The starting design was a helical minibinder of 76 residues, set against an MPN domain-containing protein from Companilactobacillus ginsenosidimutans.

Target: MGNAQACKLLAAVELGARKIERESMPKEQISLSQLGKHLIKKIGNSPQEKLVAVYLDNGFHIIKESTIFIGTVDSATVHPRDVLREGLRLSAPQVIICHNHPGGSLSASPEDERFSERLKKCCELVGINLVDHIIVTPHDFLSFKAQDLI

Starting design: QLPPLSPHLQRIFREAMPIAAELQARFAREGADPSPEGRRRRRQAILSRMLDVMYPRVPPEDAFEFLLEFAARALQ

This is the structural model for those sequences.
Amino acid sequence: MGNAQACKLLAAVELGARKIERESMPKEQISLSQLGKHLIKKIGNSPQEKLVAVYLDNGFHIIKESTIFIGTVDSATVHPRDVLREGLRLSAPQVIICHNHPGGSLSASPEDERFSERLKKCCELVGINLVDHIIVTPHDFLSFKAQDLI
Amino acid sequence: QLPPLSPHLQRIFREAMPIAAELQARFAREGADPSPEGRRRRRQAILSRMLDVMYPRVPPEDAFEFLLEFAARALQ
Repeated sequence: MGNAQACKLLAAVELGARKIERESMPKEQISLSQLGKHLIKKIGNSPQEKLVAVYLDNGFHIIKESTIFIGTVDSATVHPRDVLREGLRLSAPQVIICHNHPGGSLSASPEDERFSERLKKCCELVGINLVDHIIVTPHDFLSFKAQDLI
Repeated sequence: QLPPLSPHLQRIFREAMPIAAELQARFAREGADPSPEGRRRRRQAILSRMLDVMYPRVPPEDAFEFLLEFAARALQ
């Protein structure tokens, strides 16, 4: 396979993957309330902390949900590179991150805020918009954007 | 103005630049979509490929620092 054919194949695979993911997802744009309820169901009852990245197209439709990390969410264990690598692979223009608090606290820790700030800066450099950071518990969620934390 | 690259990053840049140049040349030959969305997708495709190539060759921190510097300097 020549260089031109290989590059053409890579571009076609990328476009095909995005088309397939769009066609597999709900047609409606997802609201914060709907997303929060969904994430509570997905990870709110997990006994371990998990960080999930929700990659979105420009129309706010979900491209993919990826579990990025399982374990305590802090600067020593979670790094922006893991979120960005998947986002770049998906050609995602936007991302929302979410993690759960098994202890049930619905407040952002200083570590959560520092990670969001760092991630937002990294995302901007590579053409990804960090739309929100959502914390979930078994019963409720908190949006950083709604709290002016992001 | 961007600060000078460290000697360590300069070495990484030299290894990665041919990969980026090849992809950019391929996109040009294919008549890539000139719209802002097309440019974003190509930019991200180049960054994704460079990260995948560099990850096994250098410490993860260095690959990521390189990625951010490349995005800021080379993909305008």

The binder's second helix lay across target Leu88 and Val126, with its Gln44 hydrogen-bonded to the target backbone and its Asp52 paired with two arginines. The third helix covered a patch around target Leu84, Cys122 and Leu125. All structures and outcomes here came from computed predictions, not measurements.

## Mutant 1

The edits were R26D, E30Y, E37H and F64W. Binder Arg26 and Glu30 had no steady contacts, Glu37 hydrogen-bonded to target Asn58, and Phe64 rested against target His79, Pro80, Arg81, Leu84 and Cys122. When these edits entered the incumbent, the best design so far, predicted binding weakened. His37 kept the bond, but Trp64 shifted toward target Arg85 and Leu88, perhaps crowding binder Ser48 and Leu51, which lost contacts there.

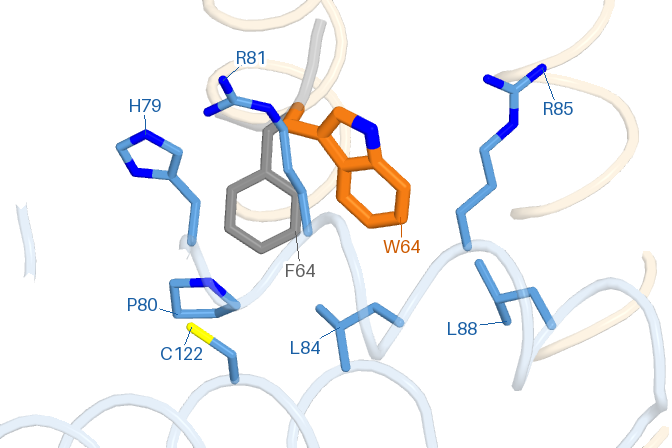
F64W near target His79, Arg81, Leu84 and Leu88, with the old side chain gray, the new one orange and target residues blue. Only one of the repeated predictions is pictured each time, with dashes for its possible hydrogen bonds; some don't hold up in repeat predictions, and the text doesn't count them.

## Mutant 2

E22S, E30F, R43L and A71W came together. Binder Arg43 had bonded to the backbone of target Leu125, Ala71 grazed target Leu125 and Val126, and neither glutamate had a steady partner. The modelled result was a severe loss of binding. No reliable pose emerged, possibly because leucine cannot replace the hydrogen bond or tryptophan needed too much room.

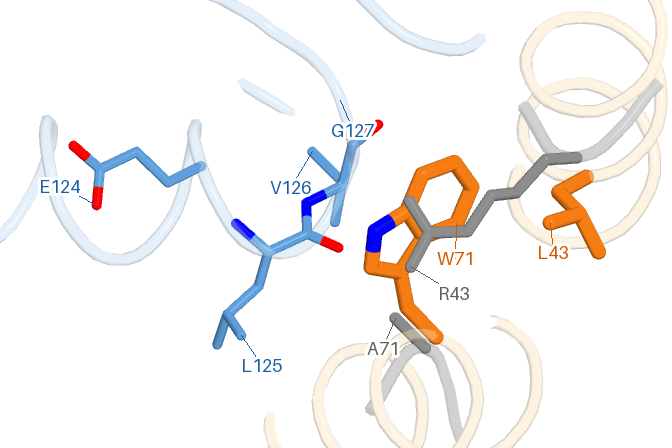
A71W and R43L, laid onto the earlier pose, beside target Leu125 and Val126.

## Mutant 3

R29Q changed a binder residue without steady contacts, while R40M replaced an arginine that bonded to the backbone of target Ser91 and leaned on Pro93. The variant was expected to bind far more weakly than the incumbent. Met40 only brushed target Gly127, and binder Glu37 and Gln44 lost their bonds to target Asn58 and Val126, suggesting that Arg40 had steadied its neighbors.

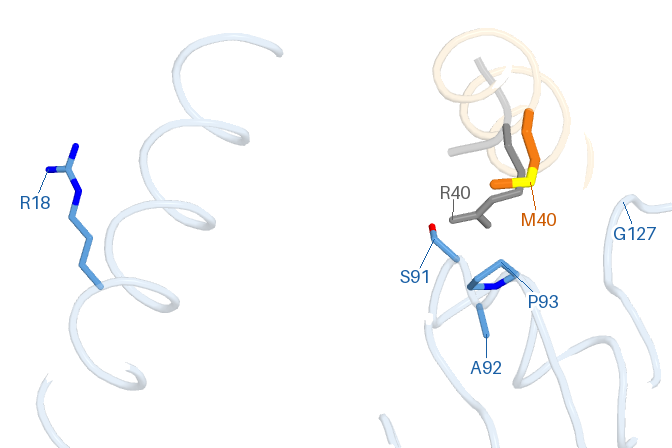
R40M with target Ser91, Pro93 and Gly127.

## Mutant 4

Q44E and L68K introduced charges. Binder Gln44 had bonded to the backbone of target Ala92, Val126 and Gly127, and Leu68 covered target Cys122 and Leu125. Swapped into the incumbent, the pair greatly impaired predicted binding. The pose was uncertain, but glutamate cannot donate hydrogen bonds as glutamine does, and lysine probably suited the nonpolar patch poorly.

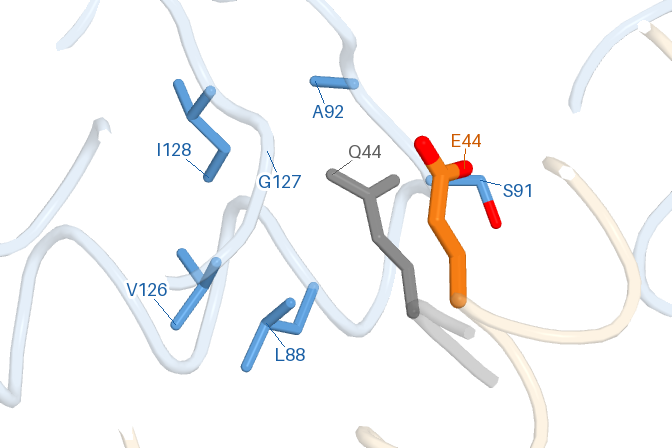
Q44E, laid onto the earlier pose, among target Ala92, Val126 and Gly127.

## Mutant 5

This mutant combined E30V, S48V, L67Y and A71V. Binder Ser48 and Leu67 had both touched target Leu88, with Ala71 at the interface margin and Glu30 free. Carrying these edits, the modelled complex appeared much less stable. It had no dependable pose; added bulk around target Leu88 may have kept the helices from seating.

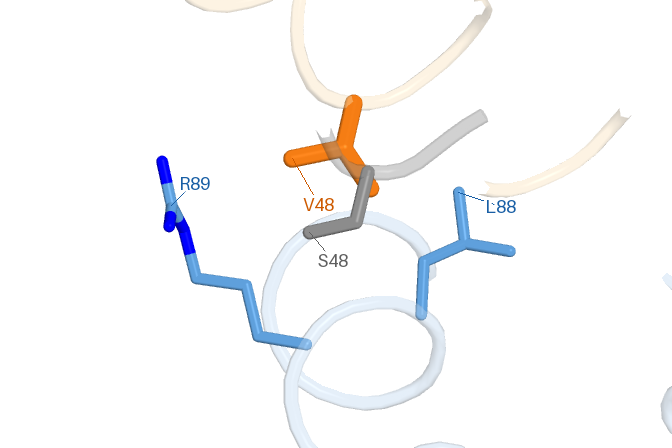
S48V beside target Leu88 and Arg89.

## Mutant 6

R41W replaced a binder residue that skimmed target Ser91, and D52E lengthened the aspartate that bridged to target Arg85 and Arg89. With both introduced, predicted binding weakened. Trp41 reached target Leu15, while Glu52 switched to target Arg18 and approached Glu14. The lost salt bridges and nearby like charge probably outweighed the gains.

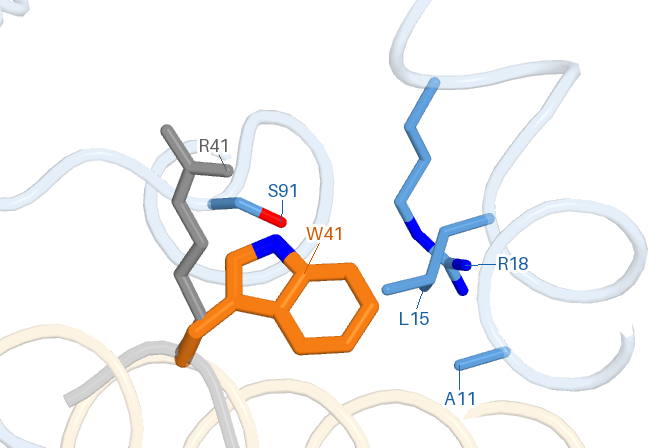
R41W with target Leu15, Arg18 and Ser91.

## Mutant 7

S48T added a methyl group to the binder serine on target Leu88, and D52Q neutralized the partner of target Arg85 and Arg89. The computed result was a large loss of binding. The binder could not be placed reliably. Glutamine cannot form salt bridges, and branching at position 48 may also have fitted badly.

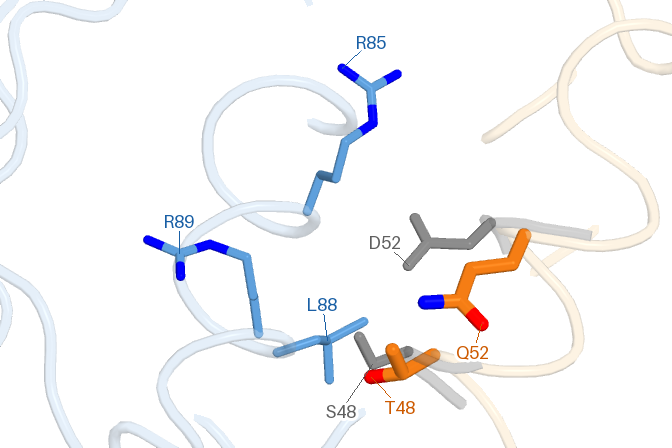
S48T and D52Q facing target Arg85, Leu88 and Arg89.

## Mutant 8

The edits were E22R, R26E, R41L and P60D. Binder Glu22 and Arg26, on the first helix, lacked steady contacts; Arg41 skimmed target Ser91, and the loop residue Pro60 touched target Arg81. The variant was predicted to bind more strongly and became the incumbent.

The pose shifted, bringing the first helix onto the target. Binder Arg22 met target Cys7, and binder Glu26 met target Cys7, Lys8 and Ala11. The unchanged Leu23 settled on target Leu10 and Ala11, and Phe27 also reached Ala11. Leu41 and Asp60 made only glancing contacts, and Leu51 and Phe64 lost some packing. The newly covered surface probably explained the gain, perhaps helped by exchanging a positive charge for a negative one near target Lys8, though no edit was tested alone.

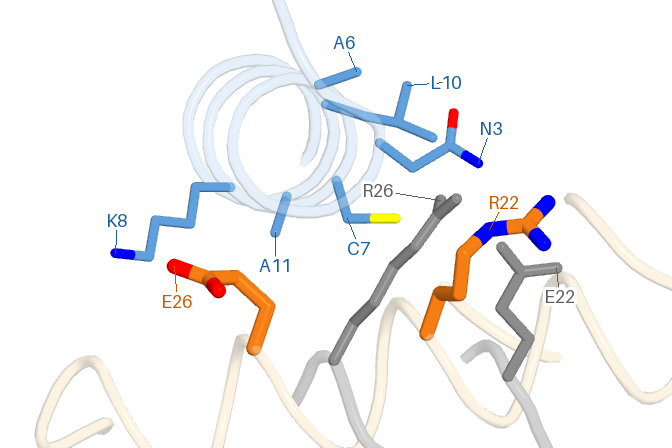
R26E and E22R beside target Cys7, Lys8 and Ala11.

## Mutant 9

L41M, Y55F, V58T and F64V followed. Binder Tyr55 had hydrogen-bonded to target Arg81 and Asp82, Phe64 lay against target Arg81, and Leu41 and Val58 were marginal. Together the edits sharply impaired modelled binding. No trustworthy pose remained. Shrinking Phe64 may have removed support, but its effect could not be separated from the others.

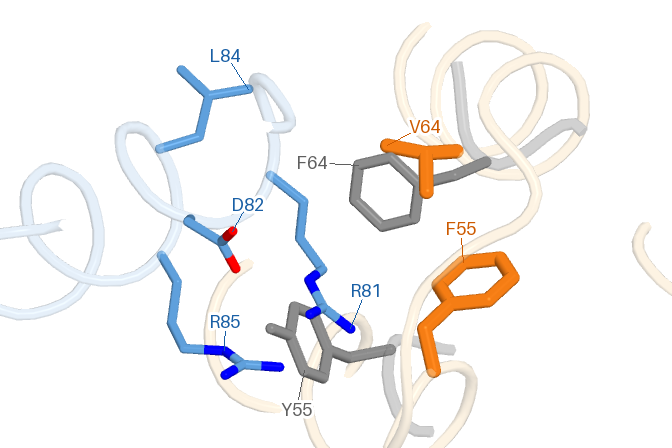
Y55F and F64V near target Arg81, Asp82 and Leu84.

## Mutant 10

R40K and R49H replaced two binder arginines, the first holding target Ser91 and Pro93, the second lying on target Leu10 and Glu14. The computed complex appeared less stable than the incumbent's. Lys40 bonded instead to the backbone of target Gly127, and His49 to Glu14. Binder Glu37 and Gln44 again lost bonds, suggesting that positive charge alone could not replace Arg40.

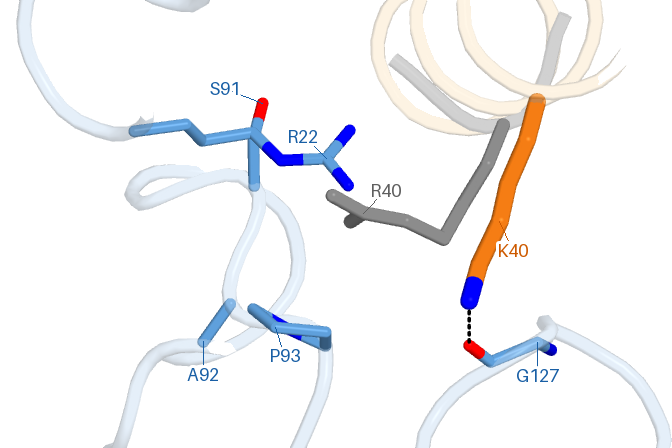
R40K with target Ser91, Pro93 and Gly127.

## Mutant 11

The edits were R22M, E26Q, E30R and S48V. Binder Arg22 and Glu26 had shared target Cys7, Glu30 grazed the same helix, and Ser48 bonded to target Arg18 while touching Leu88. Once they were introduced, predicted binding fell steeply. The first helix lost its contacts, and Val48 lay on target Leu88 and Arg89 without the hydrogen bond. Both losses plausibly contributed.

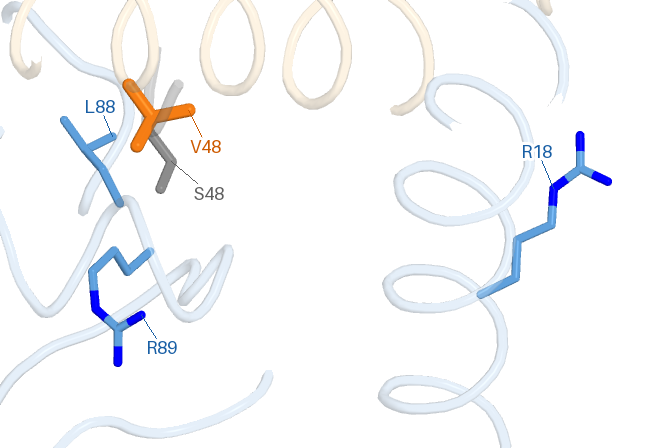
S48V among target Arg18, Leu88 and Arg89.

## Mutant 12

I19L altered a binder residue with no steady contact. Y55I replaced the tyrosine that lay along target Arg81 and Arg85 and bonded to Arg81 and Asp82. The predicted result was improved binding, and both edits passed into the incumbent. Leu19 just reached target Leu10, while Ile55 kept the packing without the hydrogen bonds. Those bonds seemed dispensable, but the contacts did not explain the gain.

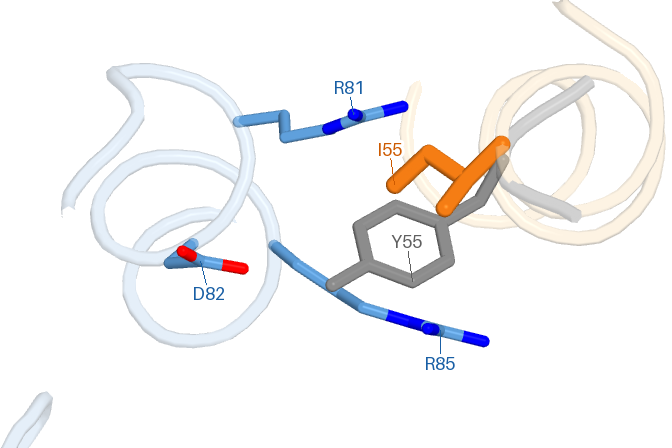
Y55I against target Arg81, Asp82 and Arg85.

## Mutant 13

R43M and V53R were paired. Binder Arg43 had bonded to the backbone of target Leu125, whereas Val53 had no lasting contact. The variant was expected to bind more weakly than the incumbent. Met43 rested on target Val126, and binder Leu47, Ser48 and Arg49 all lost contacts, so the arginine's bond may have helped align the second helix.

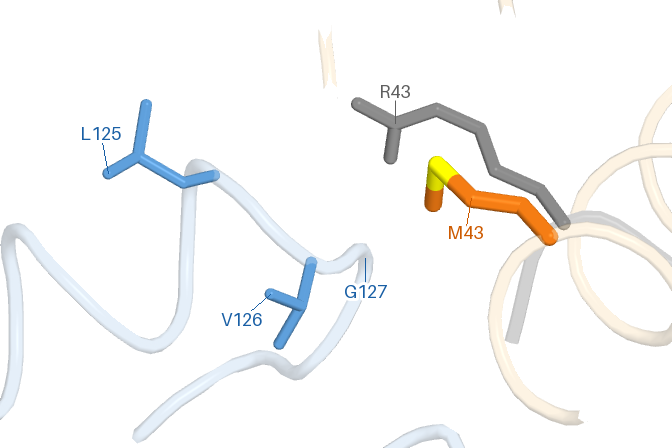
R43M beside target Leu125 and Val126.

## Mutant 14

E26S shortened the binder side chain on target Cys7 and Lys8, and F64L removed the ring on target Arg81 and Leu84. Swapped in, they impaired predicted binding. Ser26 scarcely reached the target, Leu64 kept only target Arg81, and binder Leu47 and Leu51 left target Leu88. The smaller residues probably filled their sites less well.

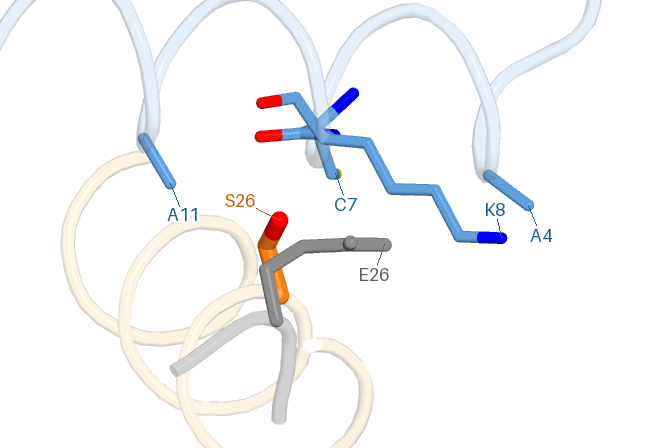
E26S near target Cys7, Lys8 and Ala11.

## Mutant 15

This mutant carried R22E, L41R, A45R and S48D. Binder Arg22 had touched target Cys7, Leu41 was peripheral, and Ala45 and Ser48 both met target Arg18. The modelled complex appeared less stable. Asp48 gained salt bridges to target Arg85 and Arg89, and Arg41 touched target Ser91. However, positions 45 and 48 left target Arg18 and the first helix lost packing, which likely cost more.

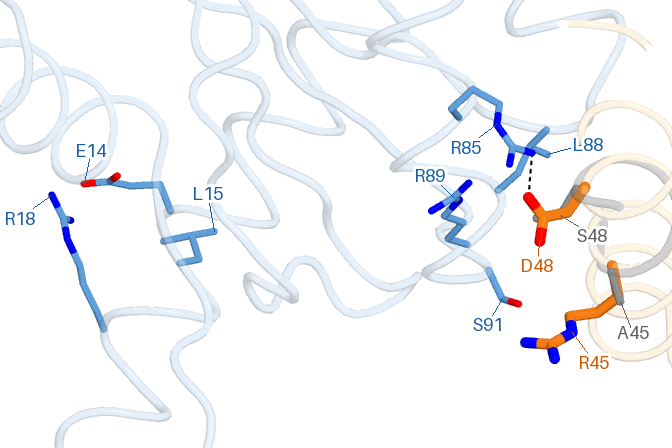
S48D and A45R with target Arg18, Arg85 and Arg89.

## Mutant 16

E61R and E69A changed the third helix. Binder Glu61 had formed a salt bridge with target Arg81 beside His79, Pro80 and Arg118, and Glu69 touched target Leu125. With these edits, predicted binding weakened. Arg61 found new hydrogen bonds to target Ser75, Ala76 and His79 but sat near Arg118, where repulsion probably counted against it. Ala69 hardly reached target Leu125.

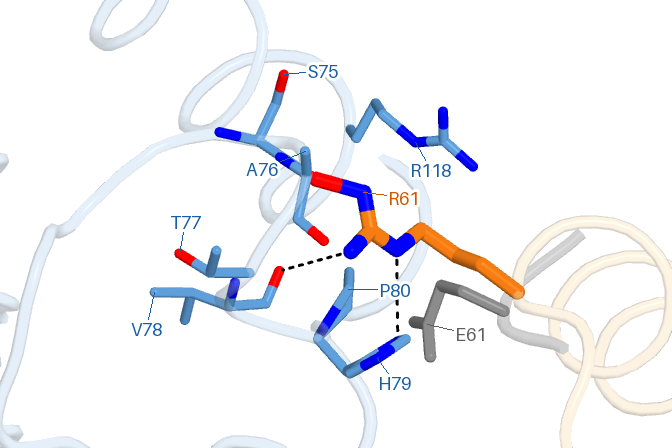
E61R among target Ser75, Ala76, His79 and Arg118.

## Mutant 17

E37K reversed a binder charge that paired with target Arg22 and bonded to Asn58. L68I reshaped the leucine on target Cys122, Leu125 and Val126. The computed result was a loss of binding. Lys37 made no steady contact, perhaps repelled by target Arg22, and Ile68 retained only target Val126, suggesting that leucine's shape mattered.

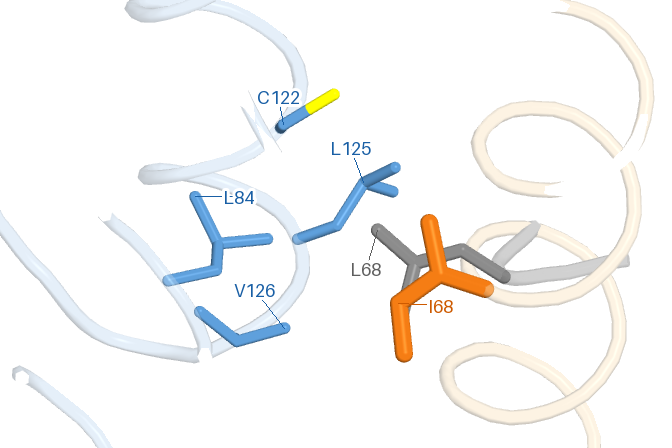
L68I beside target Cys122, Leu125 and Val126.

## Mutant 18

The edits were R22D, L23S, E37A and S48P. Binder Arg22 and Leu23 had covered target Cys7, Leu10 and Ala11, Glu37 held target Arg22 and Asn58, and Ser48 bonded to target Arg18. The variant was predicted to bind far more weakly. The pose shifted, and of the new residues only Pro48 kept a contact, with target Leu88. Release of the first helix was a likely cause, and proline may also have distorted the second.

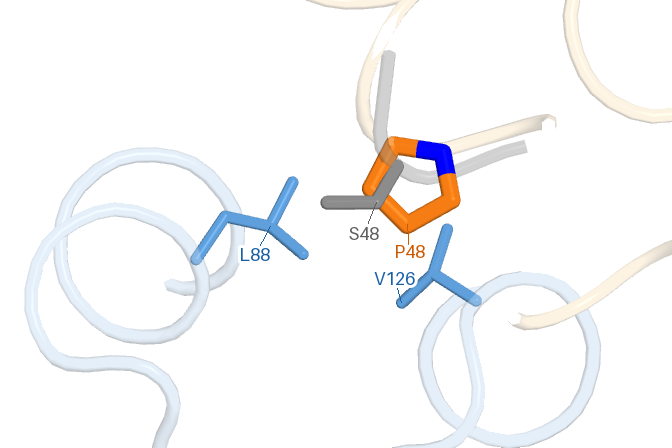
S48P near target Leu88 and Val126, with the old binder laid onto the new pose.

## What the predictions favor

The best design was mutant 12, which carried I19L, E22R, R26E, R41L, Y55I and P60D. Its interface was confidently modelled, and its predicted binding far exceeded that of the start.

Final design: QLPPLSPHLQRIFREAMPLAARLQAEFAREGADPSPEGRRLRRQAILSRMLDVMIPRVPDEDAFEFLLEFAARALQ

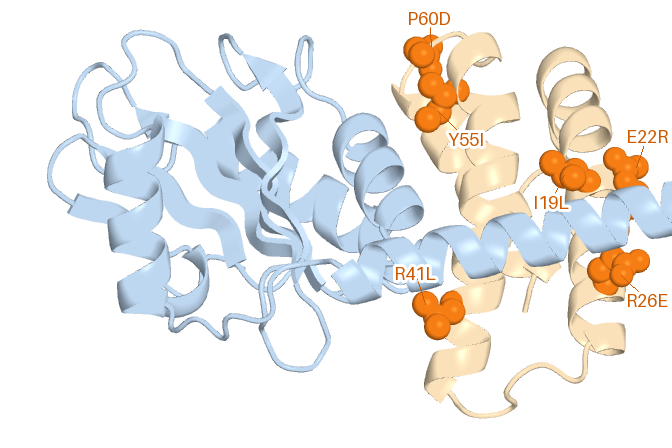
The final complex, with the target pale blue, the binder pale orange and side chains that differ from the start as orange spheres.

Because edits always came in groups, preferences at single positions remain inferences. The predictions favored a binder that engaged all three helices. On the first, Arg22 and Glu26 lay against target Cys7, while nonpolar Leu23 and Phe27 covered target Leu10, Ala11 and Leu15.

On the second helix, they favored hydrogen bonds from Arg40, Arg43 and Gln44 to the target backbone, acids at 37 and 52 facing target arginines, and leucines at 47 and 51 over target Leu88. Small Ala45 and Ser48 fitted beside target Arg18, and a nonpolar isoleucine sufficed at 55. On the third, Phe64 and Leu68 supplied packing, while acids at 61, 62 and 65 complemented target Arg81 and Arg118.

The predictions disfavored replacing the backbone-binding residues or Ser48, shrinking Phe64, altering Asp52 or Leu68, placing positive charge at 37 or 61, and gaining new salt bridges at the expense of the first helix's packing.